# Designing a nanobody against COP9 signalosome subunit 7a

A tyrosine sits in a helical stretch of the target, offering an aromatic ring among charged and polar neighbors. Nearby leucines add more nonpolar surface, while lysines and arginines supply positive charge. This site belongs to COP9 signalosome complex subunit 7a from Neoptera, and the sequence may cover just one domain.

Target: MTNMKDSATTTASSSSNPLEQFVLLAKSAKGAAAMELIRQVLSAPGVHVFGELLDMPNIKELENGPNINYYRTLKLFAYGTYRQYLENKDQLLELSIAEKKKLQHLTIVTLATKLKVRFL

Starting nanobody: QVQLVESGGGSVQAGGSLRLSCAASGYTSGLYIRGWFRQAPGKEREGVAALNTLLGLTYYADSVKGRFTVSLDNAKNTVYLQMNSLKPEDTALYYCAAQRDTGGNLGDLDDVDYWGQGTQVTVSA

Predicted starting complex, target first:
């Protein structure tokens, strides 16, 4: 989440929403290109929100093929935890050291969000 | 509240197949973990297969891997257990189970929020 203003500031917000470039690329990325895009997103510094990318048709299509591990891993970064990665490695991409550290950081955010909803 | 209704149980000879269904109704928003447990006579209830519908992750007990498949039909809010190559050891009362919290272990009894009434599966030699 980066933009506090709407469409009137789309140009000004491009540097504040690092997922934007990946969403644009996903409009034309299919198959192997979509898989490579996901790998890049997982390791990209500052990319912590993934929902818009998950909804892109070319990305979603991976859910129905032999490369479902890419889509599952993107969902894991969006909604899951590092513990779920450790418990389900056979259904996910093998993560680099950098990607593991990013997932660990994201896990703190995910758990804080769940605790906040429980207390509200 | 949530209601889970199983169907598809019955008797079959070893090597045969059955498909169990579990339809969920009521307040099912956020009901992310869906799965199957079974209880054979004189044994404790055990996890068979489960699906984390948010993450798309599955769990299978070692004794059923490669033979059983769990799946979800979102439109019907129904989870299926396809059971192939059935063995007499698969004879049990099969329970549909559901869980809202995605932080629990797949197939863990302690994390189940809702249970069905069970459907009998009997596999004869």
């Amino acid at each position: 989440m980066t933009n506090m203003k709407d469409s009137a500031t789309t140009t000004a917000s491009s540097s504040s929403n690092p997922l934007e470039q990946f969403v644009l690329l996903a409009k034309s990325a299919k198959g192997a290109a979509a898989m490579e895009l996901i790998r890049q997103v997982l390791s990209a510094p500052g990319v912590h929100v993934f929902g818009e990318l998950l909804d892109m048709p070319n990305i979603k299509e991976l859910e129905n093929g032999p490369n479902i591990n890419y889509y599952r891993t993107l969902k894991l970064f969006a909604y899951g935890t590092y513990r779920q990665y450790l418990e389900n490695k056979d259904q996910l991409l093998e993560l680099s050291i950098a990607e593991k550290k990013k997932l660990q950081h994201l896990t703190i955010v995910t758990l804080a969000t769940k605790l906040k909803v429980r207390f509200l | 509240q949530v209601q889970l209704v199983e169907s598809g149980g019955g008797s079959v000879q070893a090597g045969g197949s059955l498909r169990l269904s579990c339809a969920a109704s009521g307040y099912t928003s956020g009901l992310y973990i869906r799965g199957w447990f079974r209880q054979a006579p004189g044994k404790e209830r055990e996890g068979v297969a489960a699906l984390n519908t948010l993450l798309g992750l599955t769990y299978y007990a070692d004794s059923v891997k490669g033979r059983f498949t769990v799946s979800l039909d979102n439109a019907k809010n129904t989870v299926y257990l396809q059971m192939n190559s059935l063995k007499p050891e698969d004879t049990a009362l099969y329970y549909c189970a559901a869980q809202r919290d995605t932080g629990g272990n797949l197939g863990d009894l302690d994390d189940v929020d809702y249970w069905g009434q069970g459907t009998q599966v009997t596999v004869s030699a």

All structures and binding effects here are computed, and would need experiments to confirm them. Residues are numbered sequentially along each chain, without an antibody numbering scheme.

The starting binder reaches the target mainly through its CDR2 loop, positions 54 to 58, with Thr102 contributing from CDR3. Each candidate carries substitutions in the binder and is compared with the parent, the best design so far.

## Leu54Pro and Leu57Gly

True or false: Leu54Pro with Leu57Gly strengthens binding to the target.

Prediction: False; binding gets far weaker.

In the parent, Leu54 rests against the target's Tyr79, and Leu57 against its Asn88, Gln91 and Leu92. The candidate has no reliable docked arrangement. Proline restricts the backbone and glycine removes a side chain, so either could unsettle CDR2.

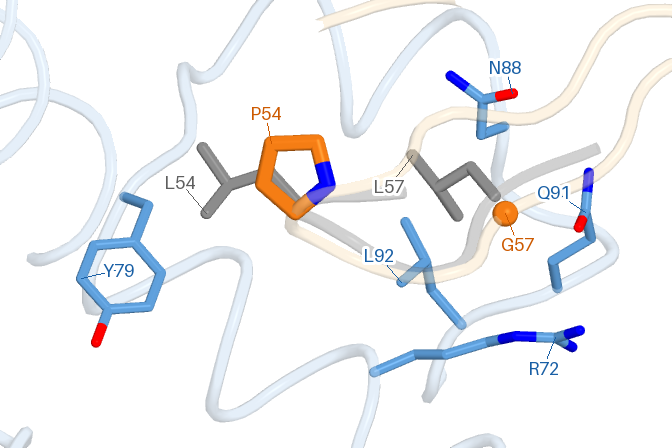
Leu54Pro and Leu57Gly laid onto the parent's pose near target Tyr79, Asn88, Gln91 and Leu92, with old side chains gray, new ones orange and target residues blue. Each close-up shows one of several predicted models, with close polar atoms joined by dashes; only those that persist from model to model count as bonds in the text.

## Leu55Ile and Asp101Pro

Would Leu55Ile with Asp101Pro be a gain or a loss for binding?

Prediction: A large loss.

The binder's Leu55 nestles against target Lys75, Leu76, Tyr79 and Gly80, while Asp101 in CDR3 only grazes target Lys114. After the substitutions, the binder cannot be placed with confidence. Isoleucine branches closer to the backbone and may fit poorly, but the proline could also be responsible.

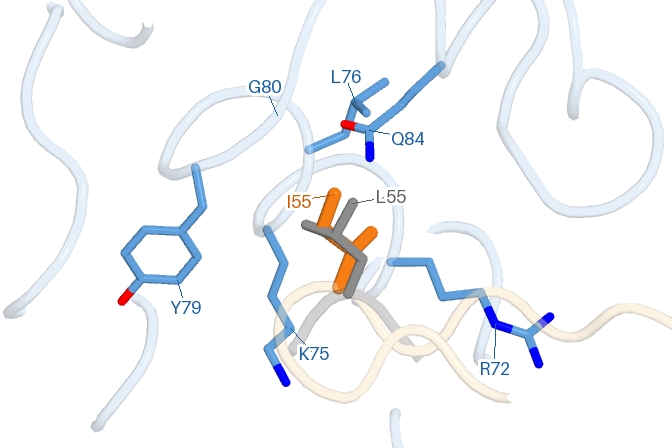
Leu55Ile beside target Lys75, Leu76, Tyr79 and Gly80.

## Leu55Ile and Leu57Tyr

If Leu55Ile and Leu57Tyr went into the binder, would the complex be more or less stable?

Prediction: Much less stable.

Both leucines provide nonpolar packing in the parent, and no dependable pose survives their replacement. Isoleucine's repeat appearance raises suspicion, though tyrosine's extra bulk and hydroxyl offer another explanation.

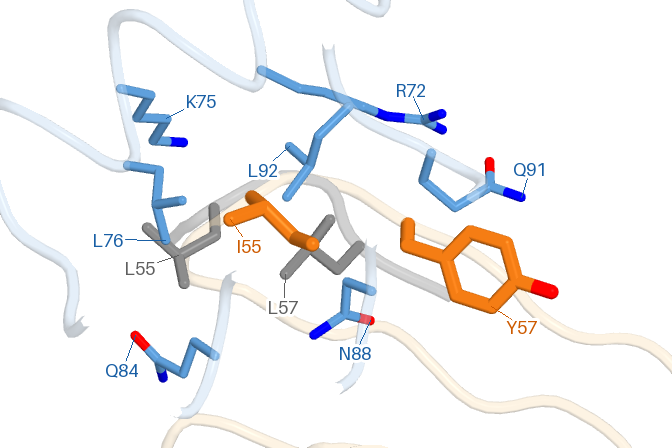
Leu55Ile and Leu57Tyr among target Lys75, Leu76, Asn88, Gln91 and Leu92.

## Leu57Phe and Thr102Asp

Leu57Phe with Thr102Asp: keep or toss, binding-wise?

Prediction: Keep; binding improves.

Phe57 retains leucine's contacts with target Asn88, Gln91 and Leu92, and its longer ring also reaches Arg72. Asp102 keeps threonine's backbone hydrogen bond to target Gln84, adding a side-chain hydrogen bond to that residue and a salt bridge with Lys114. Broader packing and charge pairing are both plausible contributors. This candidate becomes the parent.

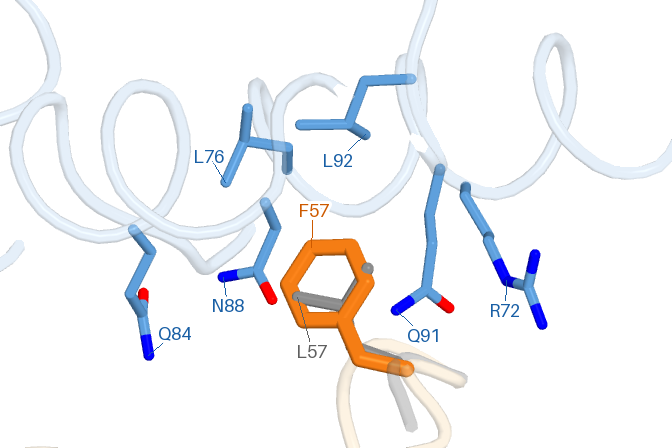
Leu57Phe beside target Arg72, Asn88, Gln91 and Leu92.

## Leu55Pro and Phe57Tyr

True or false: Leu55Pro with Phe57Tyr tightens binding.

Prediction: False; binding is far weaker.

The parent's packing, from Leu55 on target Tyr79 to Phe57 on target Leu92, gives way to an uncertain pose. Proline shortens the reach of position 55 and constrains the loop, while tyrosine makes the ring's tip polar. Their effects cannot be separated here.

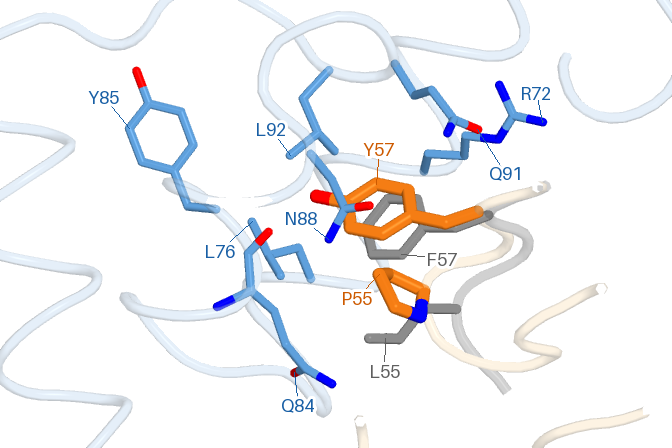
Leu55Pro and Phe57Tyr laid onto the parent's pose near target Arg72, Leu76, Asn88 and Leu92.

## Leu54Val

Would Leu54Val be a gain or a loss for binding?

Prediction: Neither one.

Like leucine in this parent, valine lies against target Tyr79 and hydrogen-bonds through its backbone to Lys75. A shorter side chain apparently does the same job. The parent keeps Leu54.

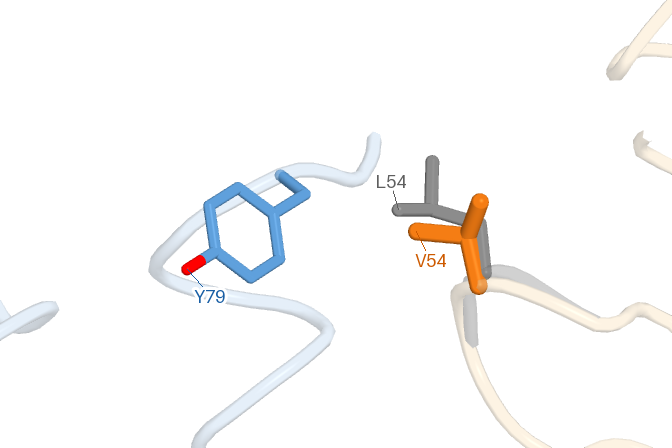
Leu54Val next to target Tyr79.

## Asp102Gly

With Asp102Gly in the binder, would the complex be more or less stable?

Prediction: Less stable.

Glycine preserves the backbone hydrogen bond to target Gln84, but loses the side-chain bond and the salt bridge with Lys114. As a lone substitution, it suggests that the carboxylate earns its place, although added loop flexibility may also cost something. Asp102 stays.

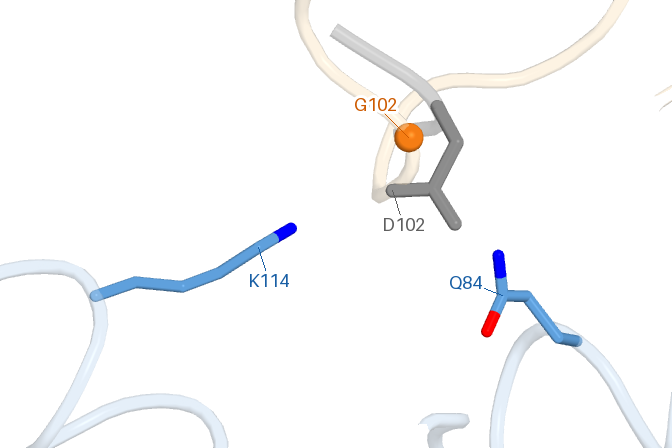
Asp102Gly near target Gln84 and Lys114.

## Phe57Trp and Thr58Ser

Phe57Trp with Thr58Ser: keep or toss for binding?

Prediction: Toss; binding worsens sharply.

In the parent, Phe57 lies against target Arg72, Asn88, Gln91 and Leu92, and the Thr58 backbone bonds to Gln91. The candidate finds no convincing pose. Serine could in principle make the same backbone bond, so tryptophan's bulk is the likelier, though unproven, culprit.

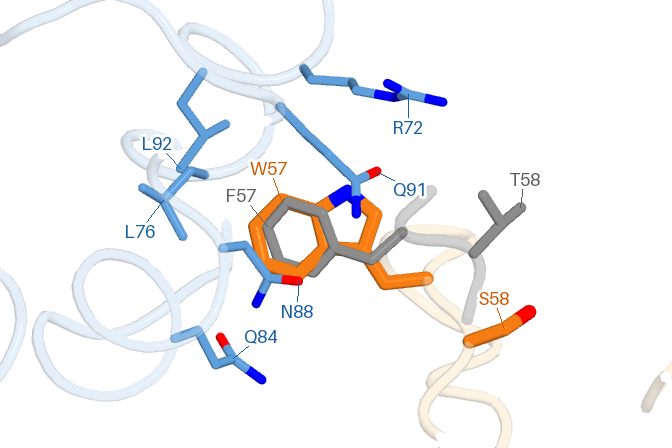
Phe57Trp and Thr58Ser near target Arg72, Asn88, Gln91 and Leu92.

## Leu55Tyr and Tyr59Ser

True or false: Leu55Tyr with Tyr59Ser strengthens binding.

Prediction: False; binding drops steeply.

Tyrosine may be too large for the space Leu55 occupies by target Leu76 and Gly80. Serine, meanwhile, is probably too short to reproduce the hydrogen bond from binder Tyr59 to target Asn88. With no trustworthy pose, both explanations remain open.

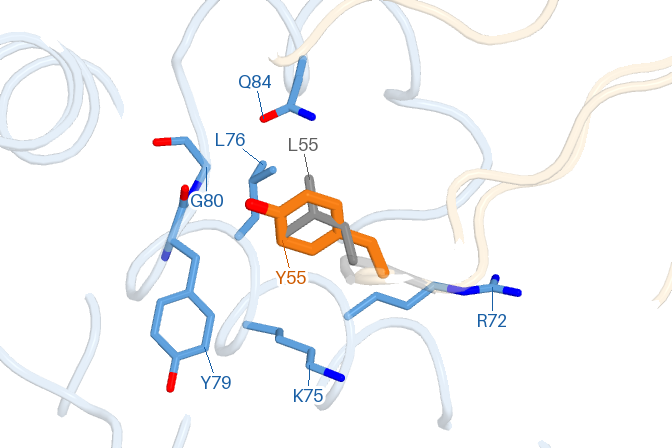
Leu55Tyr beside target Lys75, Leu76, Tyr79 and Gly80.

## Leu55Lys and Phe57Met

Would Leu55Lys with Phe57Met be a gain or a loss for binding?

Prediction: A heavy loss.

Lysine puts a positive charge where leucine packed, close to the target's own Lys75 and Arg72. Methionine swaps the flat ring at 57 for a flexible chain. Repulsion, looser packing or both could explain why the binder no longer docks in a well-defined way.

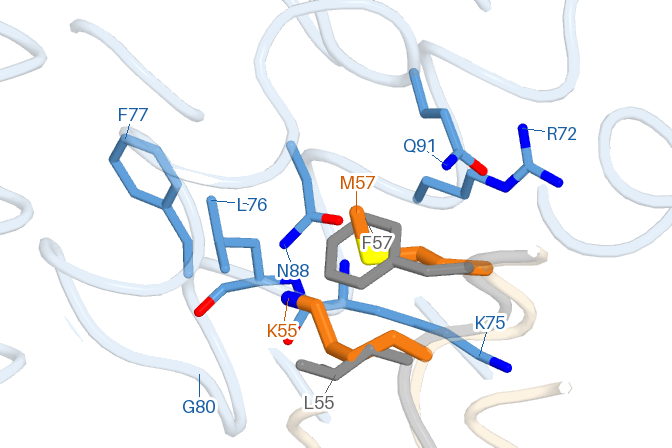
Leu55Lys and Phe57Met laid onto the parent's pose near target Arg72, Lys75, Leu76 and Asn88.

## Phe57Leu and Tyr59Leu

If Phe57Leu and Tyr59Leu went in, would the complex be more or less stable?

Prediction: Far less stable.

Leu57 still meets target Asn88, Gln91 and Leu92, but falls short of Arg72. Leu59 cannot make tyrosine's hydrogen bond to Asn88 and has no lasting contact with the target. Both aromatic residues may matter, in proportions this pair cannot reveal.

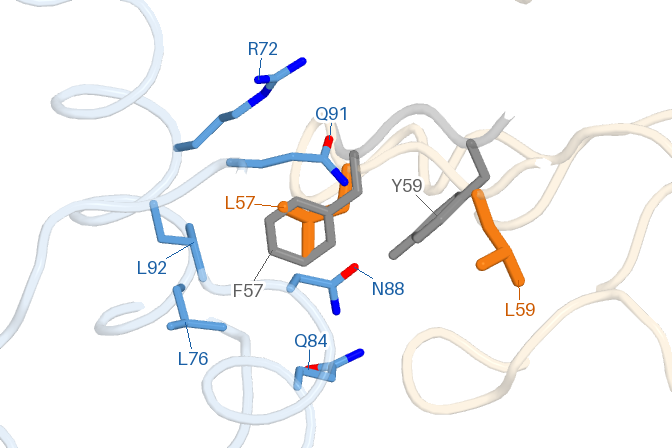
Phe57Leu and Tyr59Leu near target Arg72, Asn88, Gln91 and Leu92.

## Asn52His and Asn105Arg

Asn52His with Asn105Arg: keep or toss, binding-wise?

Prediction: Keep; binding gets stronger.

Position 52 in CDR2 only brushes target Gln84, whether asparagine or histidine. Position 105 in CDR3 makes no persistent contact before or after. The contacts do not explain the gain, and neither substitution can be credited alone. Both pass into the new parent.

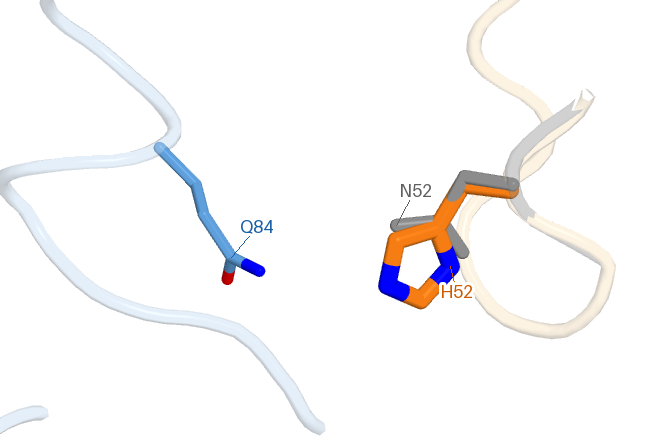
Asn52His near target Gln84.

## Ile33His

True or false: Ile33His strengthens binding to the target.

Prediction: True, binding improves.

Neither isoleucine nor histidine at this CDR1 position stays in touch with the target. An indirect effect on the neighboring loops is conceivable, but the contacts offer no explanation. His33 joins the parent.

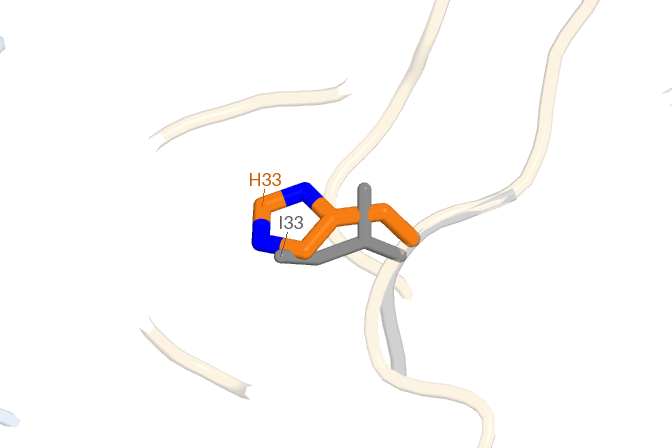
Ile33His, with no target residue close enough to be drawn.

## Leu55Ala

Would Leu55Ala be a gain or a loss for binding?

Prediction: A large loss.

Leu55 now touches target Gln84 as well as Lys75, Leu76, Tyr79 and Gly80. Trimming it to a methyl group is enough to leave the pose unresolved. With no second substitution to share the blame, this is the clearest sign that Leu55 anchors the interface.

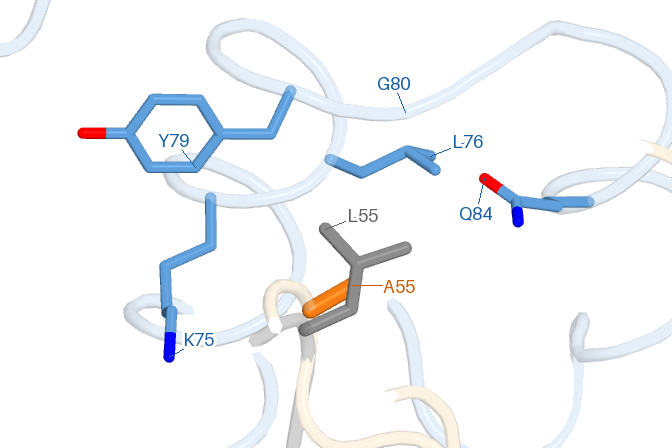
Leu55Ala among target Lys75, Leu76, Tyr79, Gly80 and Gln84.

## Leu54Glu

If Leu54Glu went into the binder, would the complex be more or less stable?

Prediction: About equally stable.

Glutamate keeps the backbone bond to target Lys75 and the packing on Tyr79, presumably using the nonpolar stem of its side chain. Its charge finds no salt bridge, despite the target's lysines. The parent is unchanged.

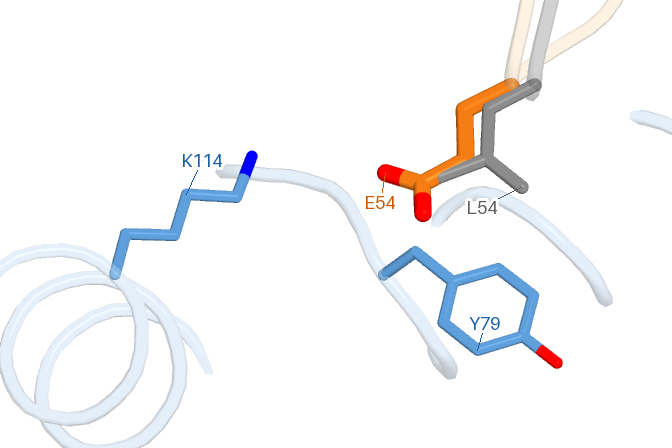
Leu54Glu with target Tyr79 and Lys114.

## Gly56Ser and Phe57Tyr

Gly56Ser with Phe57Tyr: keep or toss for binding?

Prediction: Toss; binding worsens.

Ser56 retains glycine's backbone bond to target Arg72 and adds a hydrogen bond to Lys75. Tyr57 hydrogen-bonds to Asn88 and still packs on Asn88 and Gln91, but leaves Arg72 and Leu92.

The whole pose shifts. Binder Tyr32 meets target Gln84, and Leu55 gains packing and a backbone bond with Arg72 while abandoning Lys75, Tyr79 and Gly80. The new contacts seem poor compensation for the displaced anchor.

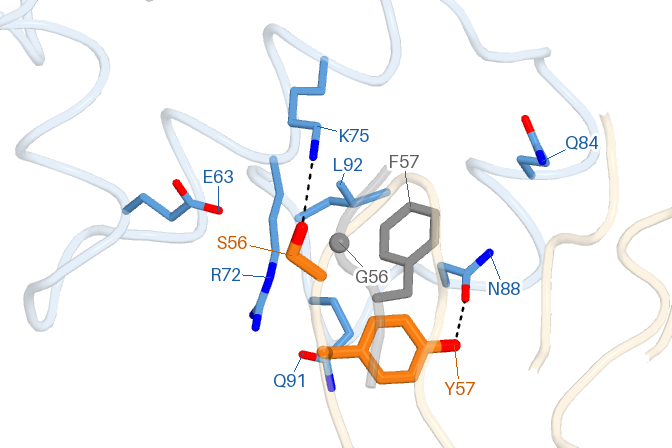
Gly56Ser and Phe57Tyr near target Arg72, Lys75, Asn88, Gln91 and Leu92.

## Leu54Phe

True or false: Leu54Phe strengthens binding.

Prediction: False; binding gets weaker.

Phenylalanine keeps the backbone bond to target Lys75 and the packing on Tyr79, so the contacts alone do not account for the decline. Since valine and glutamate are tolerated, the bulky, rigid ring may simply fit less comfortably. Leu54 stays.

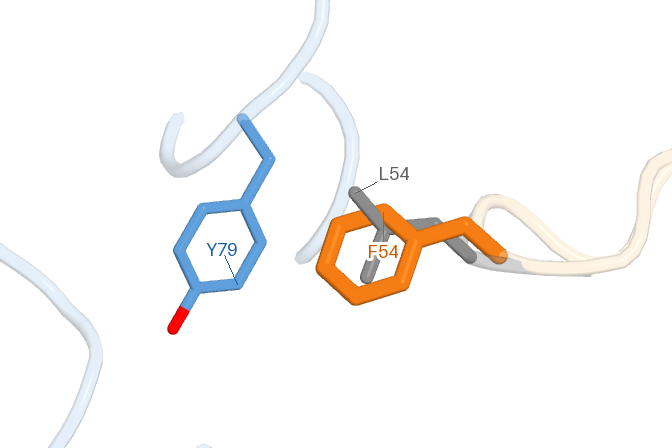
Leu54Phe next to target Tyr79.

## What this target wants from a binder

The best design is the Ile33His candidate, which also carries Asn52His, Leu57Phe, Thr102Asp and Asn105Arg. It is predicted to bind far better than the start, with a confidently modelled interface.

Final nanobody: QVQLVESGGGSVQAGGSLRLSCAASGYTSGLYHRGWFRQAPGKEREGVAALHTLLGFTYYADSVKGRFTVSLDNAKNTVYLQMNSLKPEDTALYYCAAQRDDGGRLGDLDDVDYWGQGTQVTVSA

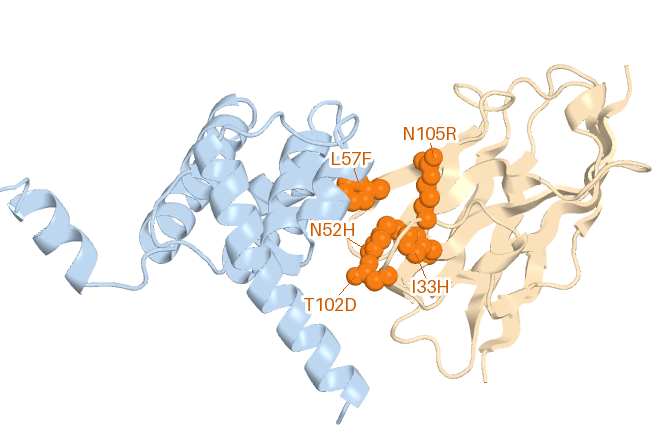
The final complex, with the target pale blue, the binder pale orange and side chains that differ from the start as orange spheres.

The predictions favor leucine at binder position 55, seated against target Lys75, Leu76, Tyr79, Gly80 and Gln84. Every candidate replacing it loses a reliable pose, though only alanine is tested alone. They also favor Phe57 spanning target Arg72, Asn88, Gln91 and Leu92, with Tyr59 hydrogen-bonded to Asn88. Evidence for those two comes from paired substitutions.

Backbone hydrogen bonds from binder Leu54, Gly56 and Thr58 to target Lys75, Arg72 and Gln91, respectively, complete the CDR2 grip. Position 54 is comparatively forgiving, accepting leucine, valine or glutamate against Tyr79.

In CDR3, the predictions favor acidic side chains facing the target's basic ones. Asp102 pairs with Lys114 and hydrogen-bonds to Gln84, while Asp101 forms a salt bridge with Arg118 in the final model. His33 and the His52 and Arg105 pair are favored too, for reasons the contacts leave unexplained.

On these predictions, avoid replacing Leu55, removing the carboxylate at 102, putting phenylalanine at 54, or trading the packing of Leu55 and Phe57 for extra hydrogen bonds.